Engineer: The target is a bacterial DsrE family protein: MRVLLILNRQPYDGTDVTWNALRLAGKLLEKGAVVRIFLMNDAVDLAREETVKPDSYDQDLVAMLKELISKGVPVKVCGTCMARCGIHKGKPYFEGAEKATMNDLVEWVLDSDKVLTF

The starting nanobody, numbered sequentially along the chain, is: QVQLVESGGGLVQAGGSLRLSCAVSGRTDSVLTTGWFRQAPGKEREFVATIFPIQGRILYADSVKGRFTISRDTAKNMVFLQMNSLKIEDTALYYCAVKVNPLSTKPYSESGYDYWGQGTQVTVSS

In silico complex, binder last:
């Protein structure tokens, strides 16, 4: 079963939404699902090498994403959203996340059995 | 500790094929991200291909895409690189490498890999 997770929120926005999305991804892998993650809008900051966990959060969301990548979860990051956030202007995203377009998102949506957005 | 032994290198004519093997030992309860790198004389070591555990995601360098195929035999703890349509430019010492650090997200860079084999020579002649 192929599951696409689309993340939209700022990683450390005062909620647990991103944490639960990443936790769900991990549980889906444990159940044998094929998981893919697309970061868009403010969620593109999750792929930035210099994203810092604030003291107010217990969970290291970047580390959770990196662990998913190390297990073979493809992560794509909206290029337009990265440009708006200045990531491509000398603030690199980490190598395991791939810059992507809306066409790439369309291809993943059409090739997925379930699509969940956060 | 993890040990890696490459085999299958040799001399081959341009347009020919070779299959490289990487035997992975020392970690019997884990399947690891395993990659192939190569170093031509006078050049830096460069990424060729990698295969991830769990979902089996595969990445290739653009220069080998469509010609090389990476695969895994989990039962034998082996990773293979099938090299077809070989070119003189493919001449290099080929290394397999594994990643054990789950926080490393550098699948294309040699710095993302923790253990390396000794390498096997592939020479493509005209």
């Amino acid at each position: 079963m192929r599951v696409l997770l689309i993340l939209n929120r700022q990683p450390y926005d005062g909620t647990d939404v991103t944490w639960n999305a990443l936790r769900l991804a991990g549980k889906l892998l444990e159940k044998g699902a094929v998981v893919r993650i697309f970061l868009m809008n403010d969620a593109v900051d999750l792929a930035r090498e210099e994203t810092v966990k604030p003291d107010s959060y217990d969970q290291d969301l970047v580390a959770m994403l990196k662990e998913l990548i190390s297990k073979g979860v493809p992560v794509k990051v909206c290029g337009t959203c990265m440009a708006r956030c200045g990531i491509h202007k000398g603030k690199p995203y980490f190598e395991g996340a791939e810059k992507a377009t809306m066409n790439d998102l369309v291809e993943w949506v059409l090739d997925s059995d379930k699509v969940l957005t956060f | 500790q993890v040990q890696l032994v490459e085999s299958g290198g040799g001399l081959v004519q341009a347009g020919g094929s070779l299959r490289l093997s990487c035997a992975v030992s020392g970690r019997t309860d884990s399947v690891l991200t395993t990659g192939w790198f190569r170093q031509a004389p006078g050049k830096e070591r460069e990424f060729v291909a990698t295969i991830f555990p769990i979902q089996g995601r595969i990445l290739y360098a653009d220069s080998v895409k469509g010609r090389f195929t990476i695969s895994r035999d989990t039962a034998k703890n082996m990773v293979f690189l099938q090299m077809n349509s070989l070119k003189i430019e493919d001449t290099a010492l080929y290394y397999c490498a594994v990643k054990v650090n789950p926080l490393s997200t550098k699948p294309y860079s040699e710095s993302g890999y923790d253990y390396w084999g000794q390498g096997t020579q592939v020479t493509v002649s005209s």

Analyst: All structures and outcomes here are computed predictions, not measurements.

Engineer: Binder Leu59 grazes target Glu98, and binder Pro102's backbone hydrogen-bonds to target Ser70. Does Leu59→Phe + Pro102→Arg leave affinity intact?

Analyst: No, predicted affinity drops sharply, and no reliable binding pose emerges. Losing proline's rigidity may unsettle CDR3, but either mutation could be responsible. The starting design remains the incumbent.

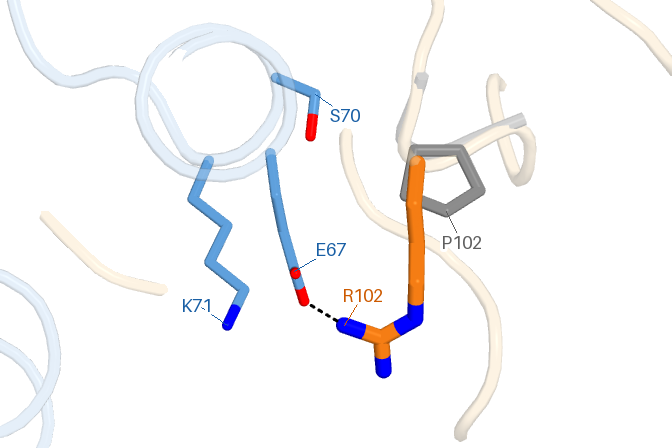
Pro102→Arg near target Glu67, Ser70 and Lys71, with the old side chain gray, the new orange and the target blue. Throughout, dashed lines are the polar contacts of just the one model drawn; only those that persist from model to model count as bonds in the text.

Engineer: Ser104 in the binder's CDR3 has no steady contact. Would you expect Ser104→Asn to destabilise the complex?

Analyst: No, it is predicted to stabilise it, giving a new incumbent. Asn104 only brushes target Ser70. Binder Thr105 gains a hydrogen bond to target Glu95's backbone but leaves Phe94 and Gly96, and binder Tyr108 loses its bond to target Glu98. The benefit may be indirect, through loop shape.

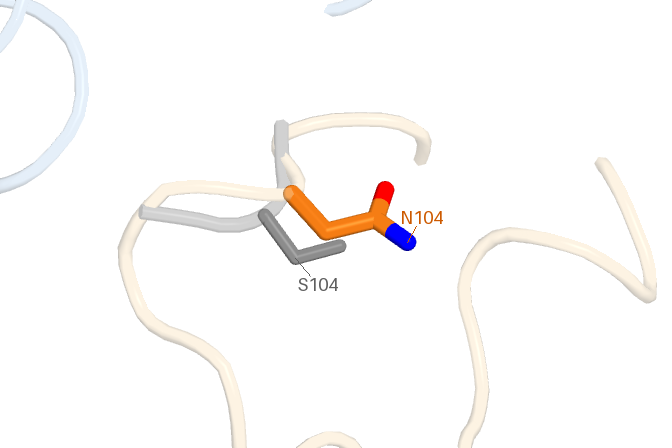
Ser104→Asn, with no target residue close enough to draw.

Engineer: In CDR3, Asn101 grazes target Ser70, and Leu103 rests against the target's helical Ala63 and Glu67. Does Asn101→Gln + Leu103→Val weaken or strengthen the grip?

Analyst: It greatly weakens the predicted grip, leaving no credible pose. Shorter valine may miss the helix, though glutamine could also be at fault.

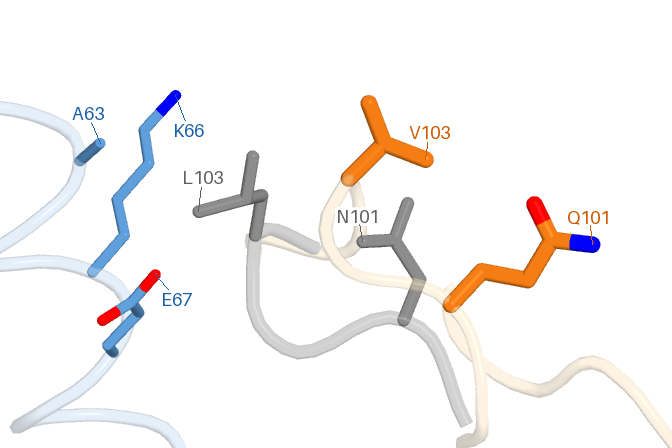
Asn101→Gln + Leu103→Val laid onto the earlier pose, near target Ala63, Lys66 and Glu67.

Engineer: Arg57 in CDR2 lies against target Gly72 and Pro74. Does affinity survive Arg57→Leu?

Analyst: Yes, predicted affinity is about the same, so the incumbent stays. Leucine keeps both contacts, although binder Pro102 loses its bond to target Ser70. This loop patch apparently needs a hydrocarbon surface more than a charge.

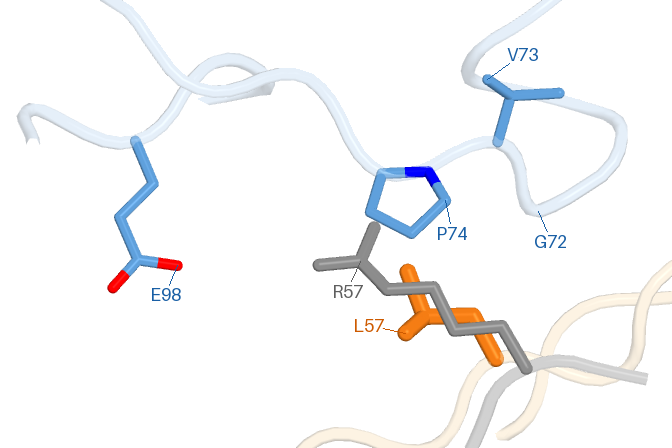
Arg57→Leu near target Gly72, Val73, Pro74 and Glu98.

Engineer: The backbone of CDR3's Tyr108 hydrogen-bonds to target Glu95. Would Tyr108→Arg destabilise the complex?

Analyst: Yes, modelled stability falls. Arg108 hardly reaches Glu95. Binder Ser109 and Pro102 lose their bonds to target Glu95 and Ser70, though Thr105 regains one to target Gly96. A nearby opposite charge apparently isn't enough.

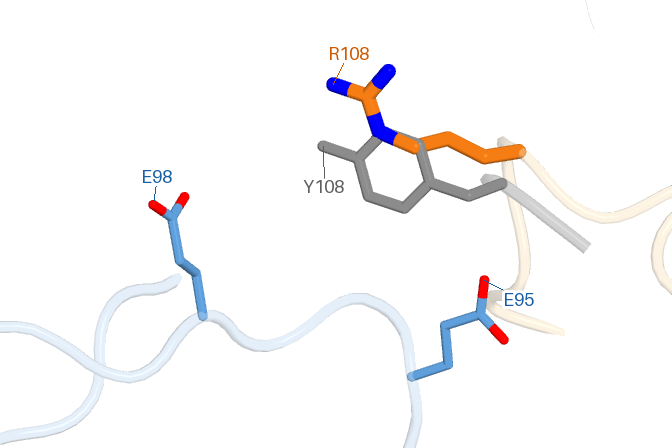
Tyr108→Arg near target Glu95 and Glu98.

Engineer: Binder Thr105 touches target Lys66 and Ile69 and bonds to Glu95's backbone. How does Thr105→Val + Tyr108→Arg affect the grip?

Analyst: The predicted grip is essentially unchanged, and neither mutation is kept. Val105 adds contact with target Phe94 and Gly96, bonding to the latter's backbone. Arg108 now holds the backbone bond to target Glu95, and binder Lys99 bonds to target Ser70. Since Arg108 alone hurt, valine seems to compensate, perhaps by fitting this partly hydrophobic spot.

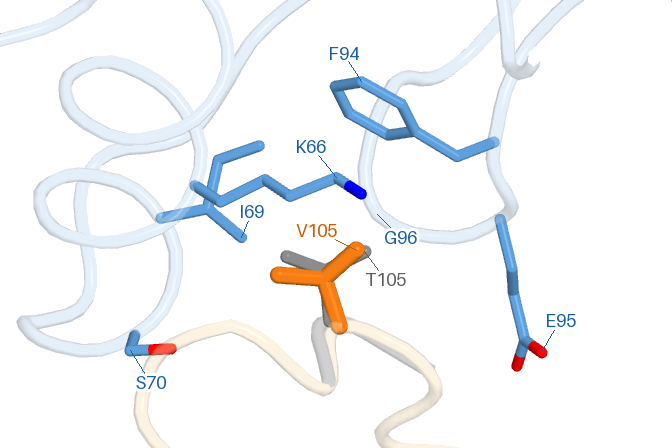
Thr105→Val among target Lys66, Ile69, Phe94, Glu95 and Gly96.

Engineer: Thr33 in CDR1 skims target Ser70, and Ser109 in CDR3 hydrogen-bonds to target Glu95. Does Thr33→Ala + Ser109→Arg preserve affinity?

Analyst: Predicted affinity actually increases, and this becomes the incumbent. Ala33 has no steady contact, while Arg109 lies along Glu95 and forms a salt bridge. Binder Leu32, Phe52 and Pro102 gain contacts on the target helix, while Pro107 and Tyr108 let go of target Glu95. The charge pair is a plausible contributor, but this design cannot separate the mutations.

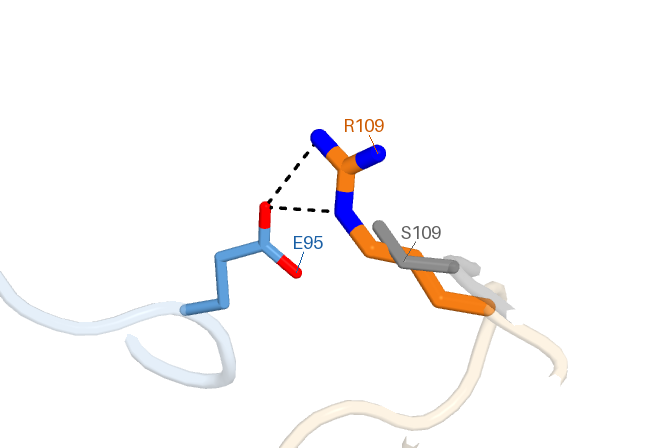
Ser109→Arg beside target Glu95.

Engineer: Binder Thr105 still sits against target Lys66, Ile69 and Glu95. Would you expect Thr105→Arg to destabilise the complex?

Analyst: Yes, severely: the prediction finds no dependable pose. Arginine is probably too long for this spot and would bring positive charge near target Lys66.

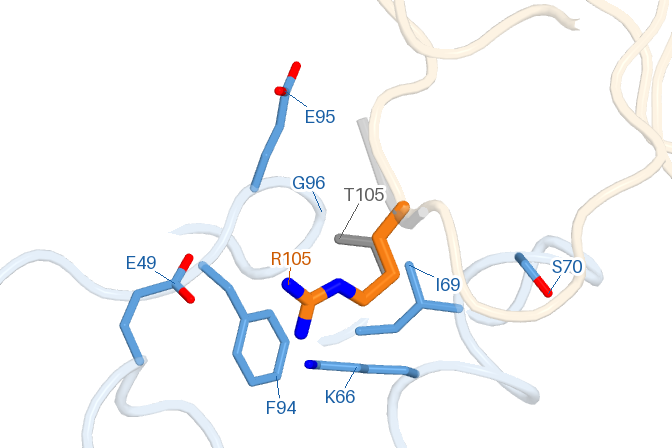
Thr105→Arg among target Lys66, Ile69, Phe94, Glu95 and Gly96.

Engineer: Binder Arg57 now has a salt bridge to target Glu98 besides touching Gly72 and Pro74, and binder Pro107 grazes target Gly96. Does Arg57→Leu + Pro107→Ala weaken or strengthen the grip?

Analyst: It strengthens the predicted grip, and both mutations enter the incumbent. Leu57 keeps Gly72 and Pro74 without the bridge, Ala107 makes no steady contact, and binder Gln55 gains packing against target Val35. Leu57 was neutral earlier, so alanine may relax CDR3, but the background has also changed.

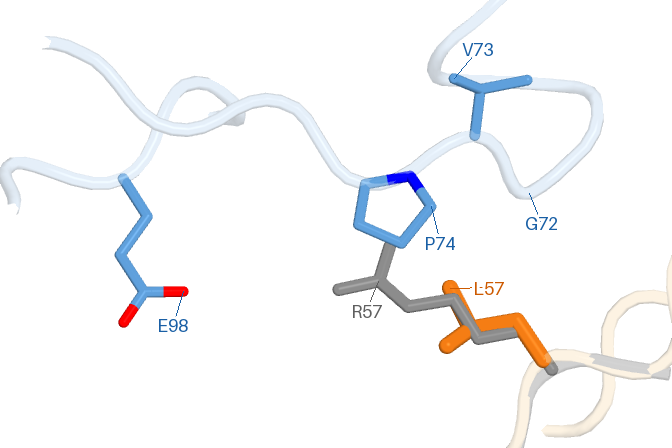
Arg57→Leu near target Gly72, Val73, Pro74 and Glu98.

Engineer: In CDR2, Ile54 contacts target Lys71, and Ile58 has no steady partner. Does Ile54→Val + Ile58→Pro leave affinity intact?

Analyst: No, predicted affinity drops. Val54 touches target Leu29 instead, and Pro58 remains unpartnered. Despite gains along the target helix, binder Gln55 loses packing on target Val35, and Leu57 on target Gly72. Either mutation might shift CDR2.

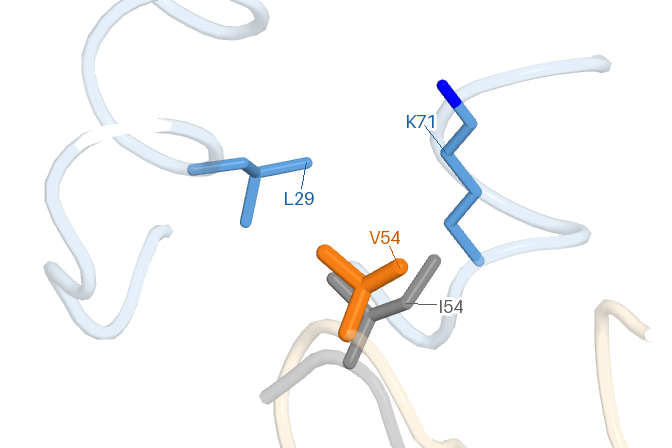
Ile54→Val near target Leu29 and Lys71.

Engineer: Binder Asn101 only brushes target Ser70. Would Asn101→Asp destabilise the complex?

Analyst: No, computed stability stays about the same, as does the faint contact. This peripheral position seems to tolerate a similarly sized acid, but the incumbent keeps asparagine.

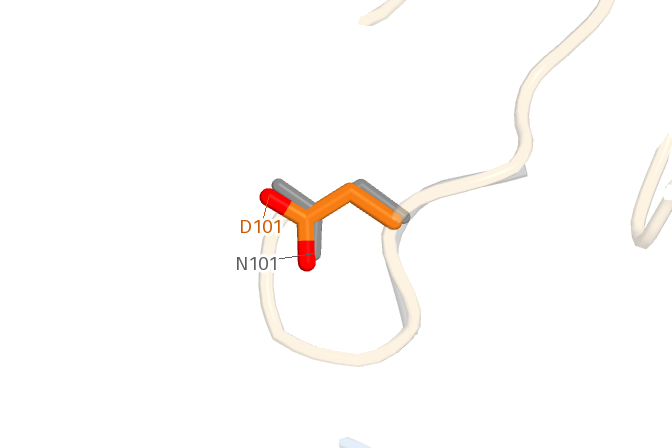
Asn101→Asp, with no target residue close enough to draw.

Engineer: Binder Arg109 forms the salt bridge with target Glu95. What does Arg109→Ser do to the grip?

Analyst: It weakens it in the prediction. Serine makes no steady contact. With binder Ala33 retained, this isolates Arg109 and suggests that its reach and charge matter.

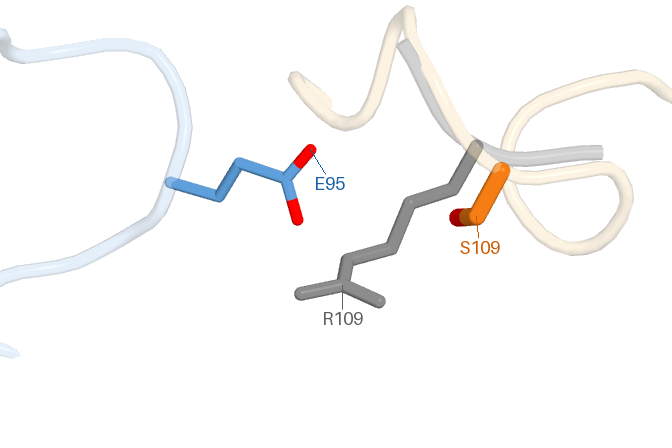
Arg109→Ser beside target Glu95.

Engineer: Binder Asn104 now has a backbone hydrogen bond to target Ser70, while Arg109 pairs with target Glu95. Does affinity hold with Asn104→Ser + Arg109→Ser?

Analyst: No, predicted affinity plunges. Both serines merely graze those partners, and binder Gln55 loses packing on target Leu29 and Val35, despite some CDR3 gains near target Glu95. The loss exceeds that from Arg109→Ser alone, suggesting that asparagine helps position the loop.

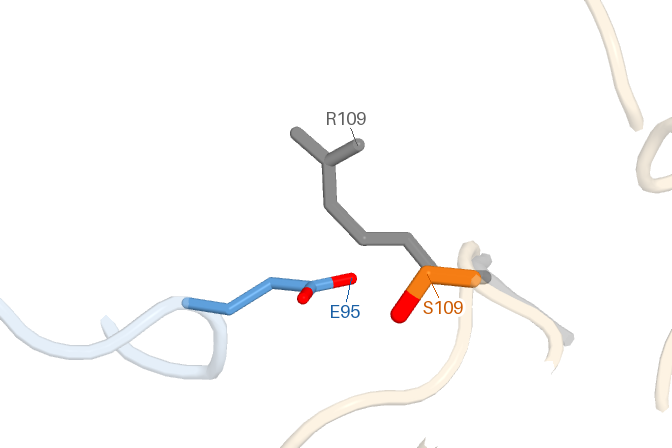
Arg109→Ser near target Glu95.

Engineer: CDR1's Leu32 contacts target Ser70, and CDR2's Phe52 covers target Ser70, Lys71 and Gly72. Would Leu32→Pro + Phe52→Leu destabilise the complex?

Analyst: Yes, it is predicted to be far less stable, with no trustworthy pose. Leucine may cover the helix end less well than a flat ring, or proline may distort CDR1.

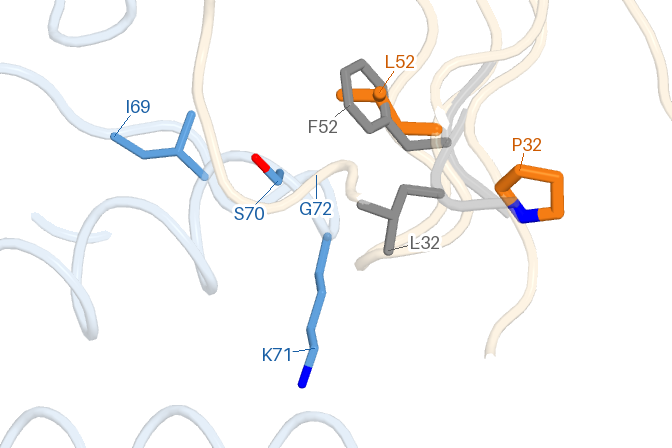
Leu32→Pro + Phe52→Leu laid onto the earlier pose, near target Ile69, Ser70, Lys71 and Gly72.

Engineer: Again binder Asn104 holds target Ser70, and Arg109 holds target Glu95. Does Asn104→Asp + Arg109→Gly loosen or tighten the grip?

Analyst: It loosens the modelled grip. Asp104 keeps the backbone bond, while Gly109 has no steady contact. Losing the salt bridge could explain the drop, so aspartate, shaped like asparagine, may be tolerated.

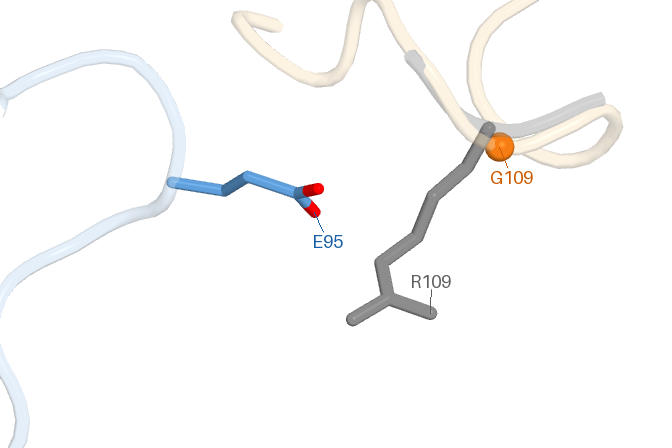
Arg109→Gly beside target Glu95.

Engineer: Binder Pro102 bonds to target Ser70 through its backbone. Does Pro102→Gly leave affinity intact?

Analyst: No, predicted affinity falls, although glycine keeps that bond and adds a backbone bond to target Glu67. The contacts don't explain the loss; a floppier loop might.

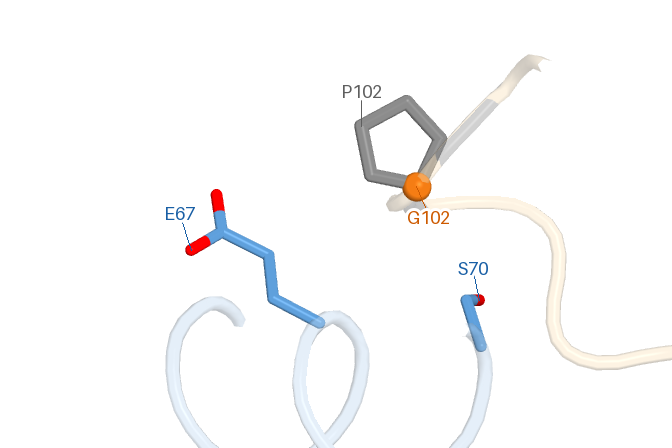
Pro102→Gly near target Glu67 and Ser70.

Engineer: Binder Asn101 skims target Ser70, and Ala107 has no steady contact. Would you expect Asn101→Asp + Ala107→Leu to destabilise the complex?

Analyst: Yes, predicted stability declines. Asp101 still skims Ser70, and Leu107 reaches target Ile69. Asp101 alone was neutral, so leucine is the likelier cause, perhaps crowding the loop despite its new contact.

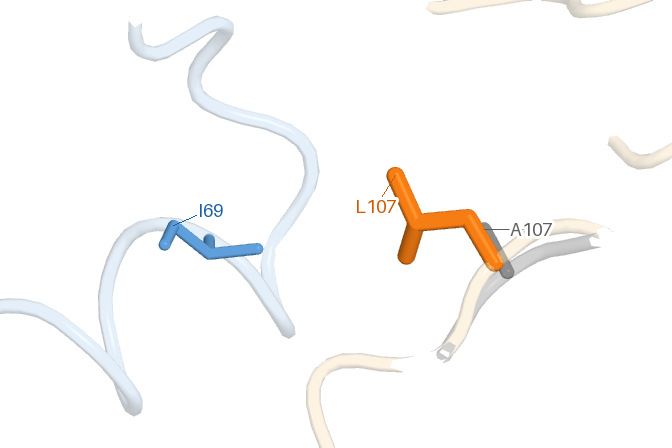
Ala107→Leu beside target Ile69.

Engineer: Binder Leu57 lies on target Gly72 and Pro74, and Thr105 engages target Lys66, Ile69 and Glu95. Does Leu57→Phe + Thr105→Ser weaken or strengthen the grip?

Analyst: It weakens the predicted grip greatly. Both residues keep their partners, and only binder Gln55's packing against target Val35 disappears, which hardly explains so large a drop. The ring's bulk or the missing threonine methyl could be responsible.

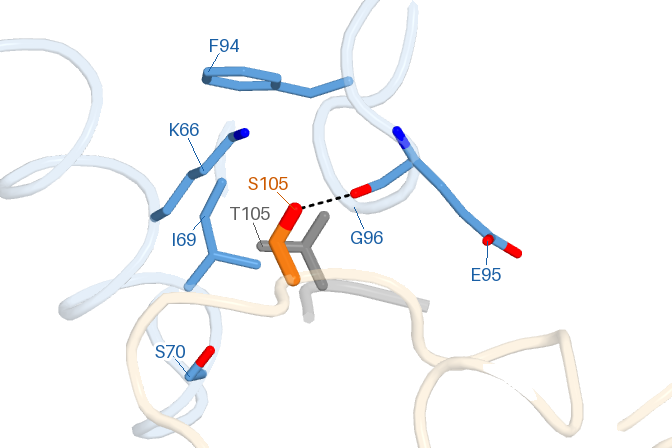
Thr105→Ser among target Lys66, Ile69, Phe94, Glu95 and Gly96.

Engineer: Which design is best overall?

Analyst: The incumbent carrying Thr33→Ala + Arg57→Leu + Ser104→Asn + Pro107→Ala + Ser109→Arg. It is predicted to bind far better than the start, with a confidently modelled interface.

Its sequence is: QVQLVESGGGLVQAGGSLRLSCAVSGRTDSVLATGWFRQAPGKEREFVATIFPIQGLILYADSVKGRFTISRDTAKNMVFLQMNSLKIEDTALYYCAVKVNPLNTKAYRESGYDYWGQGTQVTVSS

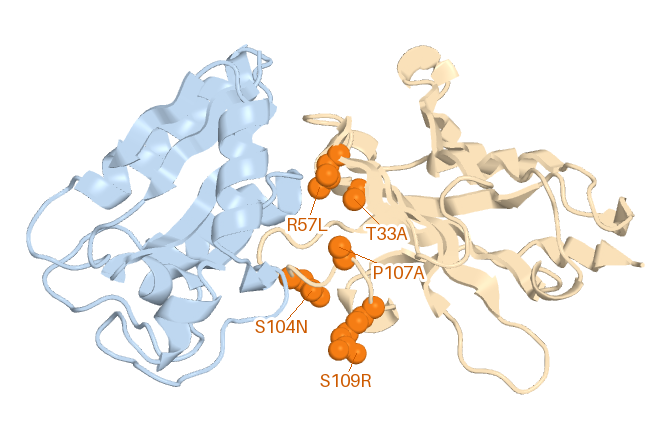
The final complex, with the target pale blue, the binder pale orange and the side chains that differ from the start as orange spheres.

Engineer: What does this target want from a binder?

Analyst: The predictions favor covering the helix end around target Ser70 and its neighbouring loops. In the modelled interface, binder Leu32, Phe52, Ile54 and Leu103 lay hydrophobic side chains along that helix, and Leu57 covers target Gly72 and Pro74. Binder Gln55, never varied, hydrogen-bonds to the backbone of target Val35 and Gly72.

In CDR3, they favor rigid Pro102 and Asn104, whose backbones bond to target Ser70, and a small branched residue, threonine or possibly valine, at 105 against target Lys66 and Ile69. Binder position 107 seems best kept small, and 109 wants a long, positive side chain for target Glu95.

They disfavor arginine at binder position 105 or on its own at 108, glycine at 102, and serine or glycine at 109. Shrinking the hydrophobic residues at 52, 54 or 103 also looks risky, though each was changed only alongside another mutation.